Side-chain swaps in a nanobody against RusA

An exposed helix that mixes a tryptophan and small alanines with charged side chains poses a chemical problem: a binder must cover the nonpolar surface without burying nearby charges unpaired. Such a site lies on the crossover junction endodeoxyribonuclease RusA from Sphingomonadales, and the binder here is a nanobody (VHH). Nothing is measured in a lab: both the structures and the effect of each swap come from computation.

Target sequence: MTLTFLTLPISTNQLYRVFQNRSILSARGRSNKDAIAWEARAQHRGKPLAGPLAVEISLFWPDRRKHDIDNLKALLDACTGILWDDDGQIADLHTMKEYDKANPRVEMRVWELS

Starting nanobody: QVQLQESGGGLVQPGGSLTLSCAASGYTDSILIMGWFRQAPGKENEGVAAIVGANGRGTYADSVKGRFTISRDNAKDTVYLRMNSLKPEDTAIYYCASLVLDLLTGGSLTYWGQGTQVTVSS

Here is the predicted structure of the unmutated complex.
Amino acid sequence: MTLTFLTLPISTNQLYRVFQNRSILSARGRSNKDAIAWEARAQHRGKPLAGPLAVEISLFWPDRRKHDIDNLKALLDACTGILWDDDGQIADLHTMKEYDKANPRVEMRVWELS
Amino acid sequence: QVQLQESGGGLVQPGGSLTLSCAASGYTDSILIMGWFRQAPGKENEGVAAIVGANGRGTYADSVKGRFTISRDNAKDTVYLRMNSLKPEDTAIYYCASLVLDLLTGGSLTYWGQGTQVTVSS
């Protein structure tokens, strides 16, 4: 299956904050995750995929700044419970980054491995 | 709080067109996403289209790509779903939904409209 997200994932540093010696979701992290999850629900009917999965992710950034790979955590966490039950199901993960000022987005392909 | 009011549903023949509207009111500055979901009798709720941010770009379910267009009028806080080439399988109650930032908790909430019936039949 193929999905397009117009909400770009934020970095791990922005996703969590320390509160009372615990890591918790920041307000920005929660809203980012909820928006990505909302887009996933709008594009995927039915149950999360079962079994081992392959995932391809293309991140199209609106600027040429350095974007750390850890942005994937927000994206994968947001899709958990929608596209898959546990991201431990992802046995094969490919990711690439590009620049596209006119059309910033995430493109994702997900399929079952046999 | 956000309130959503749908309009524009009705009966249409196969191959016909309809445009749904969803007007948002209340604390609309905190809206992150607006979109459309639908539920046919005896089926689960499914996403149709969503529009993110102010740029007016949308995402679509595969079953409606090329036939439906989501757009937003930021001046009126209104989202439209233009439906062309309608098929009997598009018959459903269409719900407007929005994801809204909850400034008090730092979380977010989904608000739903009341739904509008679209029936595609001869």

Numbering runs sequentially along each chain, without an antibody numbering scheme. At the start, nanobody I33, F37, A50, A97 and L99 gather around target W38 on the helix. CDR2 reaches target T4, L6 and N103, and framework E46 forms a salt bridge with target R45. Every swap is made in the nanobody, on the best design so far, and is judged against that design.

The G106->S mutant is predicted to keep about the strength of the starting design. In CDR3, the glycine only grazes target A27 and R30, whereas serine rests against A27 and makes a backbone hydrogen bond to R30. A small polar residue seems to fit, but the added contacts bring no clear benefit, so G106 stays.

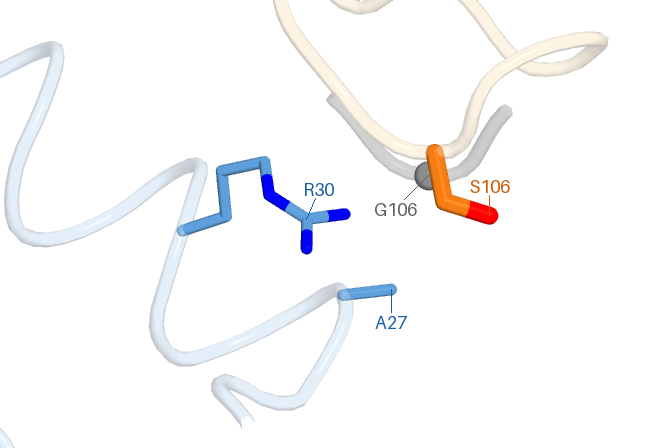
G106->S beside target A27 and R30, with the old side chain in gray, the new one in orange and target residues in blue. Only one of the repeated predictions is pictured each time, with dashes for its possible hydrogen bonds; the text goes by what most predictions agree on, which may be fewer bonds.

Given I33->T, the model expects diminished binding. This CDR1 isoleucine lies against target A35 and W38, and with threonine the complex cannot be placed reliably. Threonine keeps the branched shape but is smaller and carries a hydroxyl, probably a poor match for this nonpolar patch. I33 is kept.

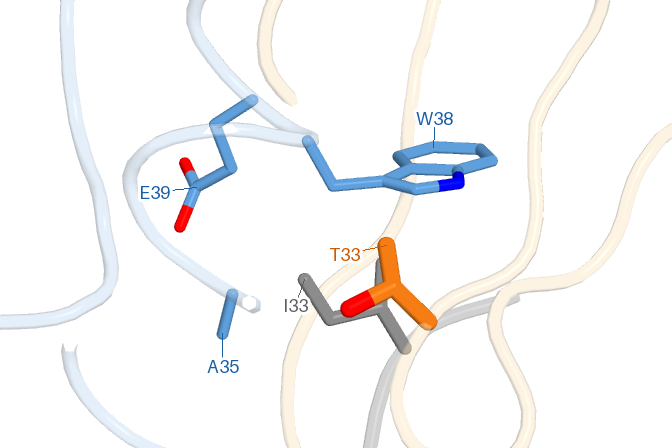
I33->T with target A35, W38 and E39.

For the mutant combining N55->G and L101->V, predicted affinity goes up. Position 55 in CDR2 has no lasting target contact before or after. In CDR3, L101 only brushes target S31, while the shorter valine settles against it. Nanobody R57 also gains contact with target P104, and L99 loses contact with target D34. Neither swap can be credited alone, and both are carried forward in the new best design so far.

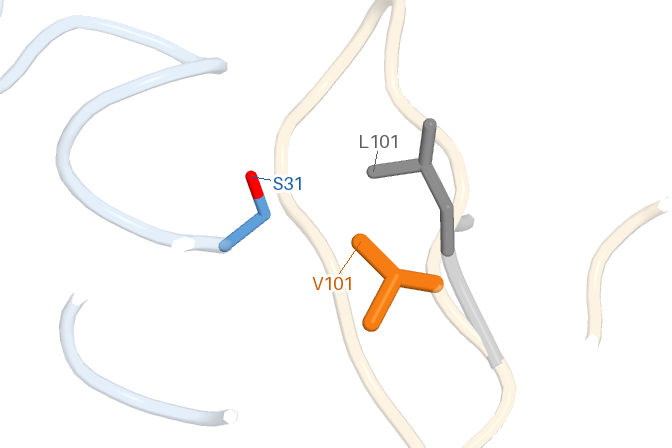
L101->V next to target S31.

In this binder, L99->W sharply reduces predicted binding. The CDR3 leucine sits on target A35 and W38, and the tryptophan mutant yields no trustworthy pose. A large, rigid ring may simply not fit against the helix, however hydrophobic it is. Leucine remains.

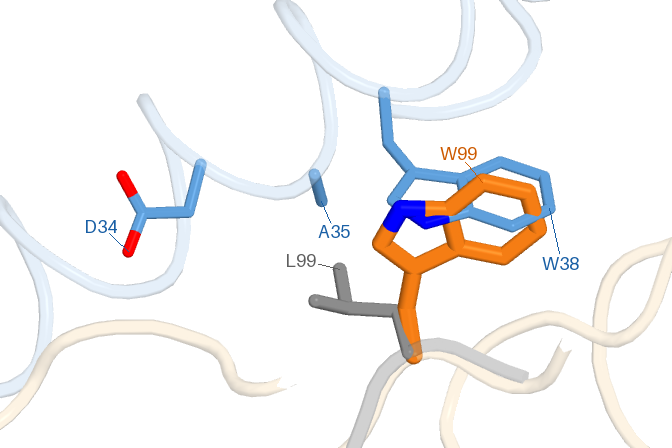
L99->W laid onto the earlier design's pose, with target D34, A35 and W38.

The modelled interaction of the G58->E mutant loses much of its strength. Glycine and glutamate alike only skim target L6 from this CDR2 position. Elsewhere, nanobody L99 regains target D34, but T59 leaves target T4, and T105 and T110 lose their hydrogen bonds to target R30 and W38. These scattered changes suggest that replacing glycine shifts how the nanobody sits. The swap is dropped.

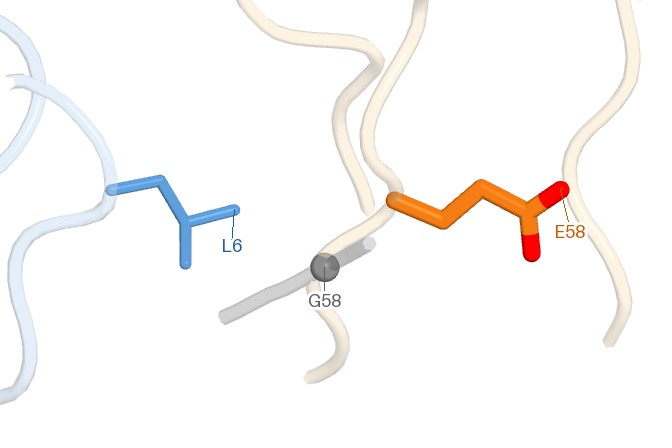
G58->E near target L6.

With T110->R, the model expects greatly diminished binding. The CDR3 threonine hydrogen-bonds to target W38, whereas arginine only leans on it. Nanobody A50 and V101 lose their contacts with target W38 and S31, although L99 gains target D34 and G107 gains a backbone hydrogen bond to S31. A short hydroxyl side chain appears to suit the tryptophan better than a long, charged one, and T110 stays.

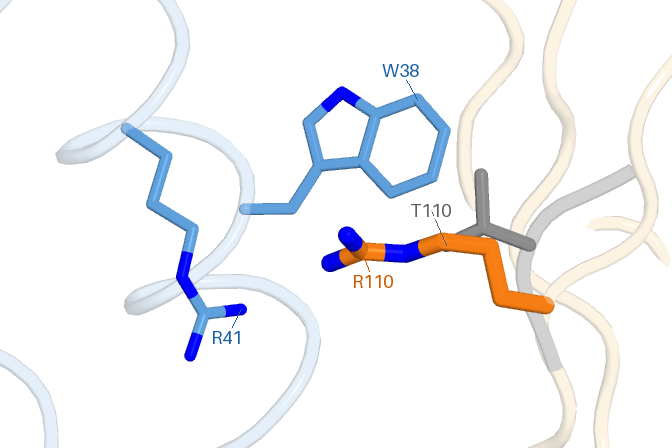
T110->R with target W38 and R41.

The affinity prediction for L99->V points steeply down. Where leucine covers target A35 and W38, valine leaves the complex without a dependable pose. Valine is shorter and branches right next to the backbone, so it may fail to reach the helix. It is not retained.

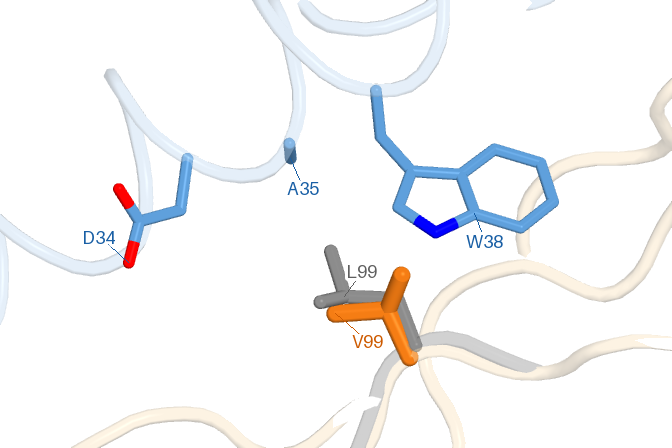
L99->V laid onto the earlier design's pose, with target D34, A35 and W38.

The swap L99->M boosts predicted binding. Methionine keeps leucine's contacts with target A35 and W38 and also reaches target D34. Nanobody V48 gains a backbone-to-backbone hydrogen bond with target A42, A61 meets target Q43, and T110 now packs against W38, while A50 slips off it. A flexible, unbranched chain plausibly follows the helix surface and lets the framework settle closer. This becomes the best design so far.

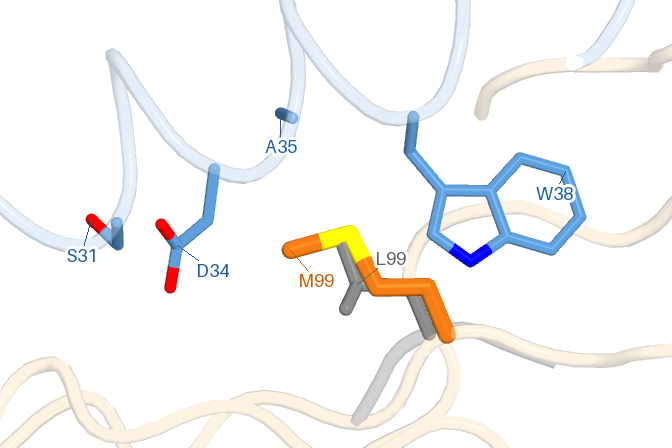
L99->M with target S31, D34, A35 and W38.

The M99->N mutant is computed to interact far more weakly than the best design so far. Methionine spans target D34, A35 and W38, but asparagine gives no credible pose. Its short, polar amide is probably a poor cover for alanine and tryptophan. Together, the swaps here suggest that reach, flexibility and nonpolar character all matter, and M99 stays.

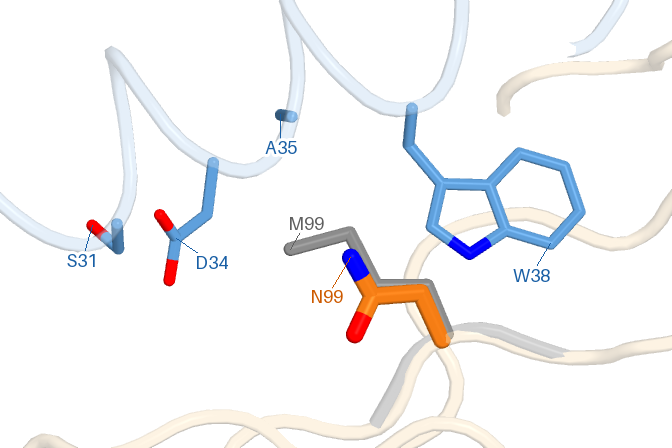
M99->N laid onto the earlier design's pose, with target S31, D34, A35 and W38.

Given L104->Q together with G106->L, expected binding is much diminished. In CDR3, L104 lightly touches target A27, and glutamine makes no consistent contact. G106 skims target A27, R30, S31 and D34, whereas leucine rests on A27 alone. Nanobody T105 loses its backbone hydrogen bond to R30, though A50 returns to target W38. Bulk at 106 may push the loop away, but the two effects cannot be separated, and neither swap is kept.

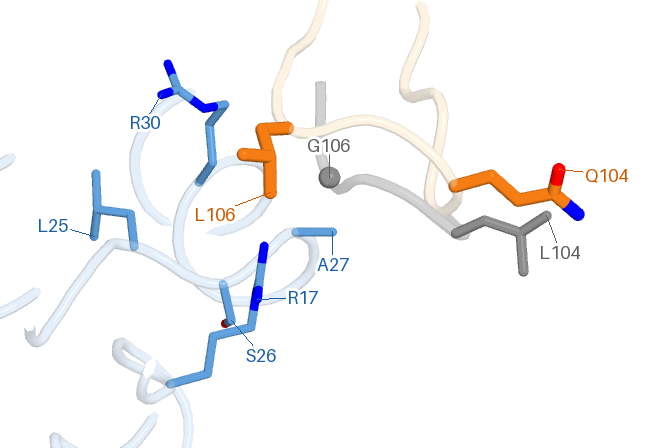
G106->L and L104->Q near target L25, S26, A27 and R30, with the old binder laid onto the new pose.

For I33->L, predicted affinity goes down. Leucine keeps isoleucine's contacts with target A35 and W38 and adds target E39, while nanobody A50 regains W38. The contacts therefore do not explain the loss. Since threonine also fares worse, the position may need both the shape and the nonpolar character of isoleucine, which remains.

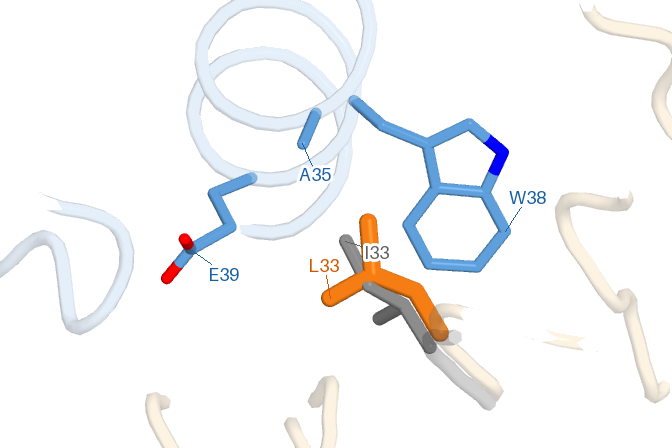
I33->L with target A35, W38 and E39.

In this binder, R57->Y greatly reduces modelled binding. The CDR2 arginine lies against target L6 and N103 and hydrogen-bonds to N103 and the backbone of target P104. Tyrosine keeps only the L6 contact. Its rigid ring and lone hydroxyl apparently cannot stand in for a flexible chain tipped with several hydrogen-bond donors, so R57 stays.

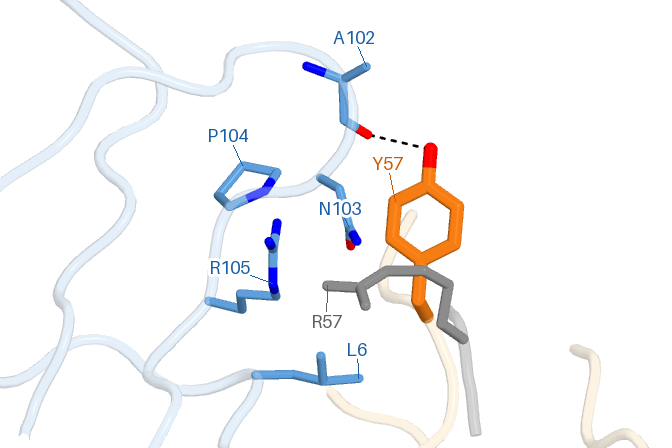
R57->Y with target L6, N103 and P104.

The interaction of the T59->K mutant is predicted to lose a great deal of strength. In CDR2, threonine nestles against target T4, L6 and Q43, and with lysine no reliable pose emerges. A long, charged side chain is probably hard to house among these uncharged neighbors. The swap is set aside.

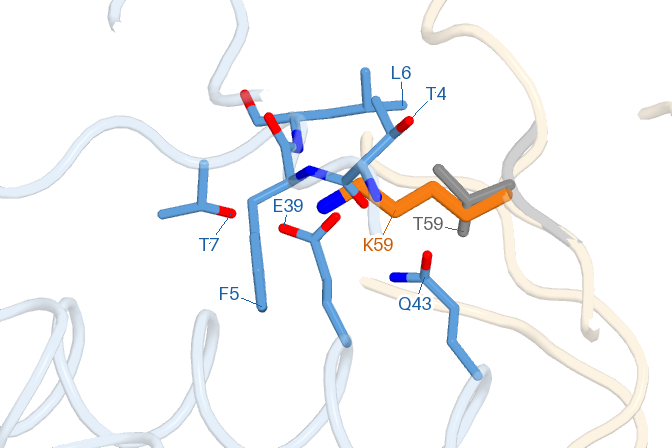
T59->K laid onto the earlier design's pose, with target T4, L6, E39 and Q43.

With V101->H, the model expects much weaker binding. In the best design so far, valine only just touches target S31, and histidine does the same, but nanobody T105 loses its backbone hydrogen bond to target R30. The direct contact explains little, though the larger ring may disturb the shape of CDR3. V101 is kept.

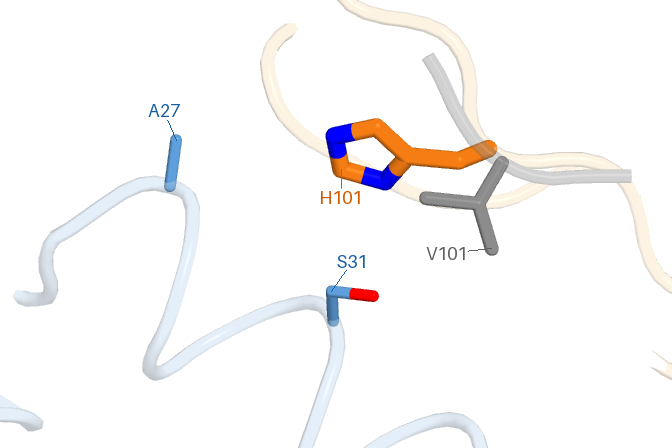
V101->H near target A27 and S31.

The affinity prediction for T59->V points up. Valine touches the same target residues as threonine, T4, L6 and Q43, with a methyl in place of the hydroxyl. Nanobody E44 gains contact with target K47, G47 forms a backbone-to-backbone hydrogen bond with target H44, and A50 returns to target W38. Given the lysine result, this spot seems to prefer a compact, nonpolar side chain. The mutant becomes the best design so far.

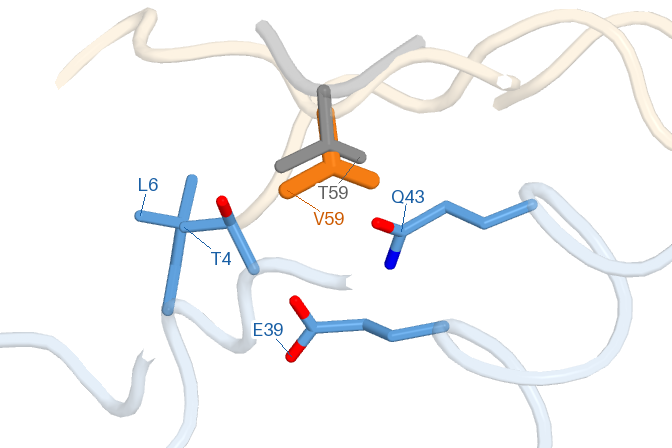
T59->V with target T4, L6, E39 and Q43.

The swap G107->N leaves predicted binding essentially unaltered. This CDR3 glycine grazes target R30 and D34, and asparagine grazes only R30. The position probably has room for the amide without offering it a useful partner, so glycine stays.

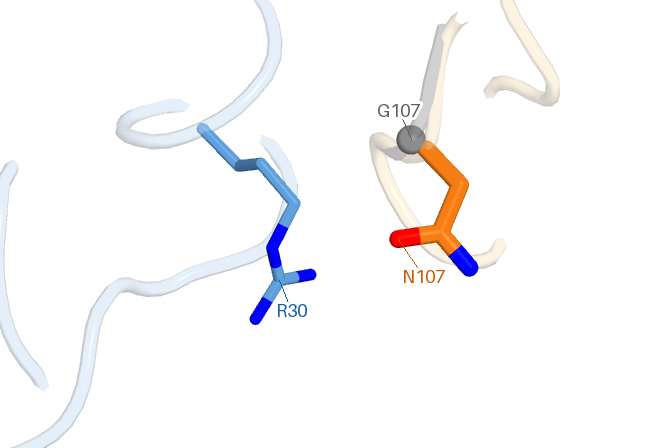
G107->N near target R30.

The G58->W mutant loses strength in the model. Like glycine, tryptophan makes only glancing contact with target L6. Nanobody A50 and D62 lose their contacts with target W38 and T2, while E44 picks up target G46. Both an acidic and an aromatic replacement fare worse, suggesting that CDR2 relies on glycine's small size or backbone freedom. G58 remains.

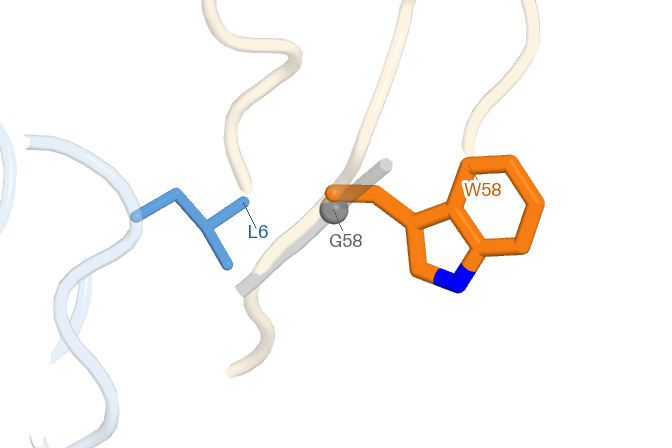
G58->W near target L6.

Given R57->I, expected binding is far weaker. Isoleucine still meets target L6 but gives up arginine's packing and hydrogen bonds with target N103 and P104. Nanobody G47 also loses its backbone bond to target H44, and D62 leaves target T2. As with tyrosine, covering L6 seems insufficient without a polar tip that reaches the loop beyond. R57 is retained.

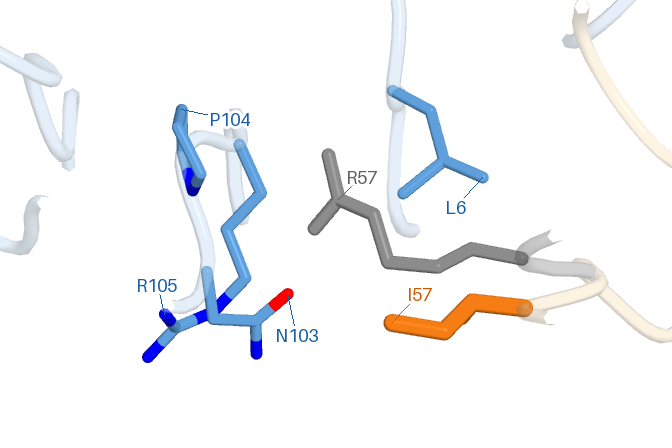
R57->I with target L6, N103 and P104.

The best design overall carries N55->G, T59->V, L99->M and L101->V. It is predicted to bind far better than the starting nanobody, and its interface is modelled with confidence.

Final nanobody: QVQLQESGGGLVQPGGSLTLSCAASGYTDSILIMGWFRQAPGKENEGVAAIVGAGGRGVYADSVKGRFTISRDNAKDTVYLRMNSLKPEDTAIYYCASMVVDLLTGGSLTYWGQGTQVTVSS

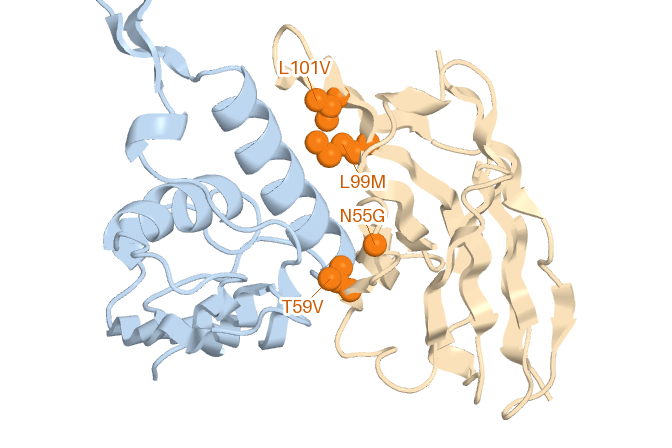
The whole final complex, with the target in pale blue, the binder in pale orange and side chains that differ from the start as orange spheres.

On this target, the predictions favor a closely fitted, nonpolar cover for A35 and W38: isoleucine at nanobody position 33 and flexible methionine at 99, with T110 hydrogen-bonding to the tryptophan. Around target L6, they favor compact valine at nanobody position 59, glycine at 58 and arginine at 57, which reaches target N103 and P104. The final model also uses nanobody F37, A50 and A97 against W38, salt bridges from E44 and E46 to target K47 and R45, and backbone hydrogen bonds along the helix and the loop after it, though these framework and W38 contacts are not tested by direct swaps.

The predictions argue against short, polar or bulky aromatic residues at nanobody position 99, long charged ones at 59 and 110, histidine at 101, and the replacements tried at 33, 57 and 58. Small polar residues at 106 and 107 are tolerated without clear gain. Where a single swap improves predicted binding, it is a modest change of shape or polarity at a position already touching the target.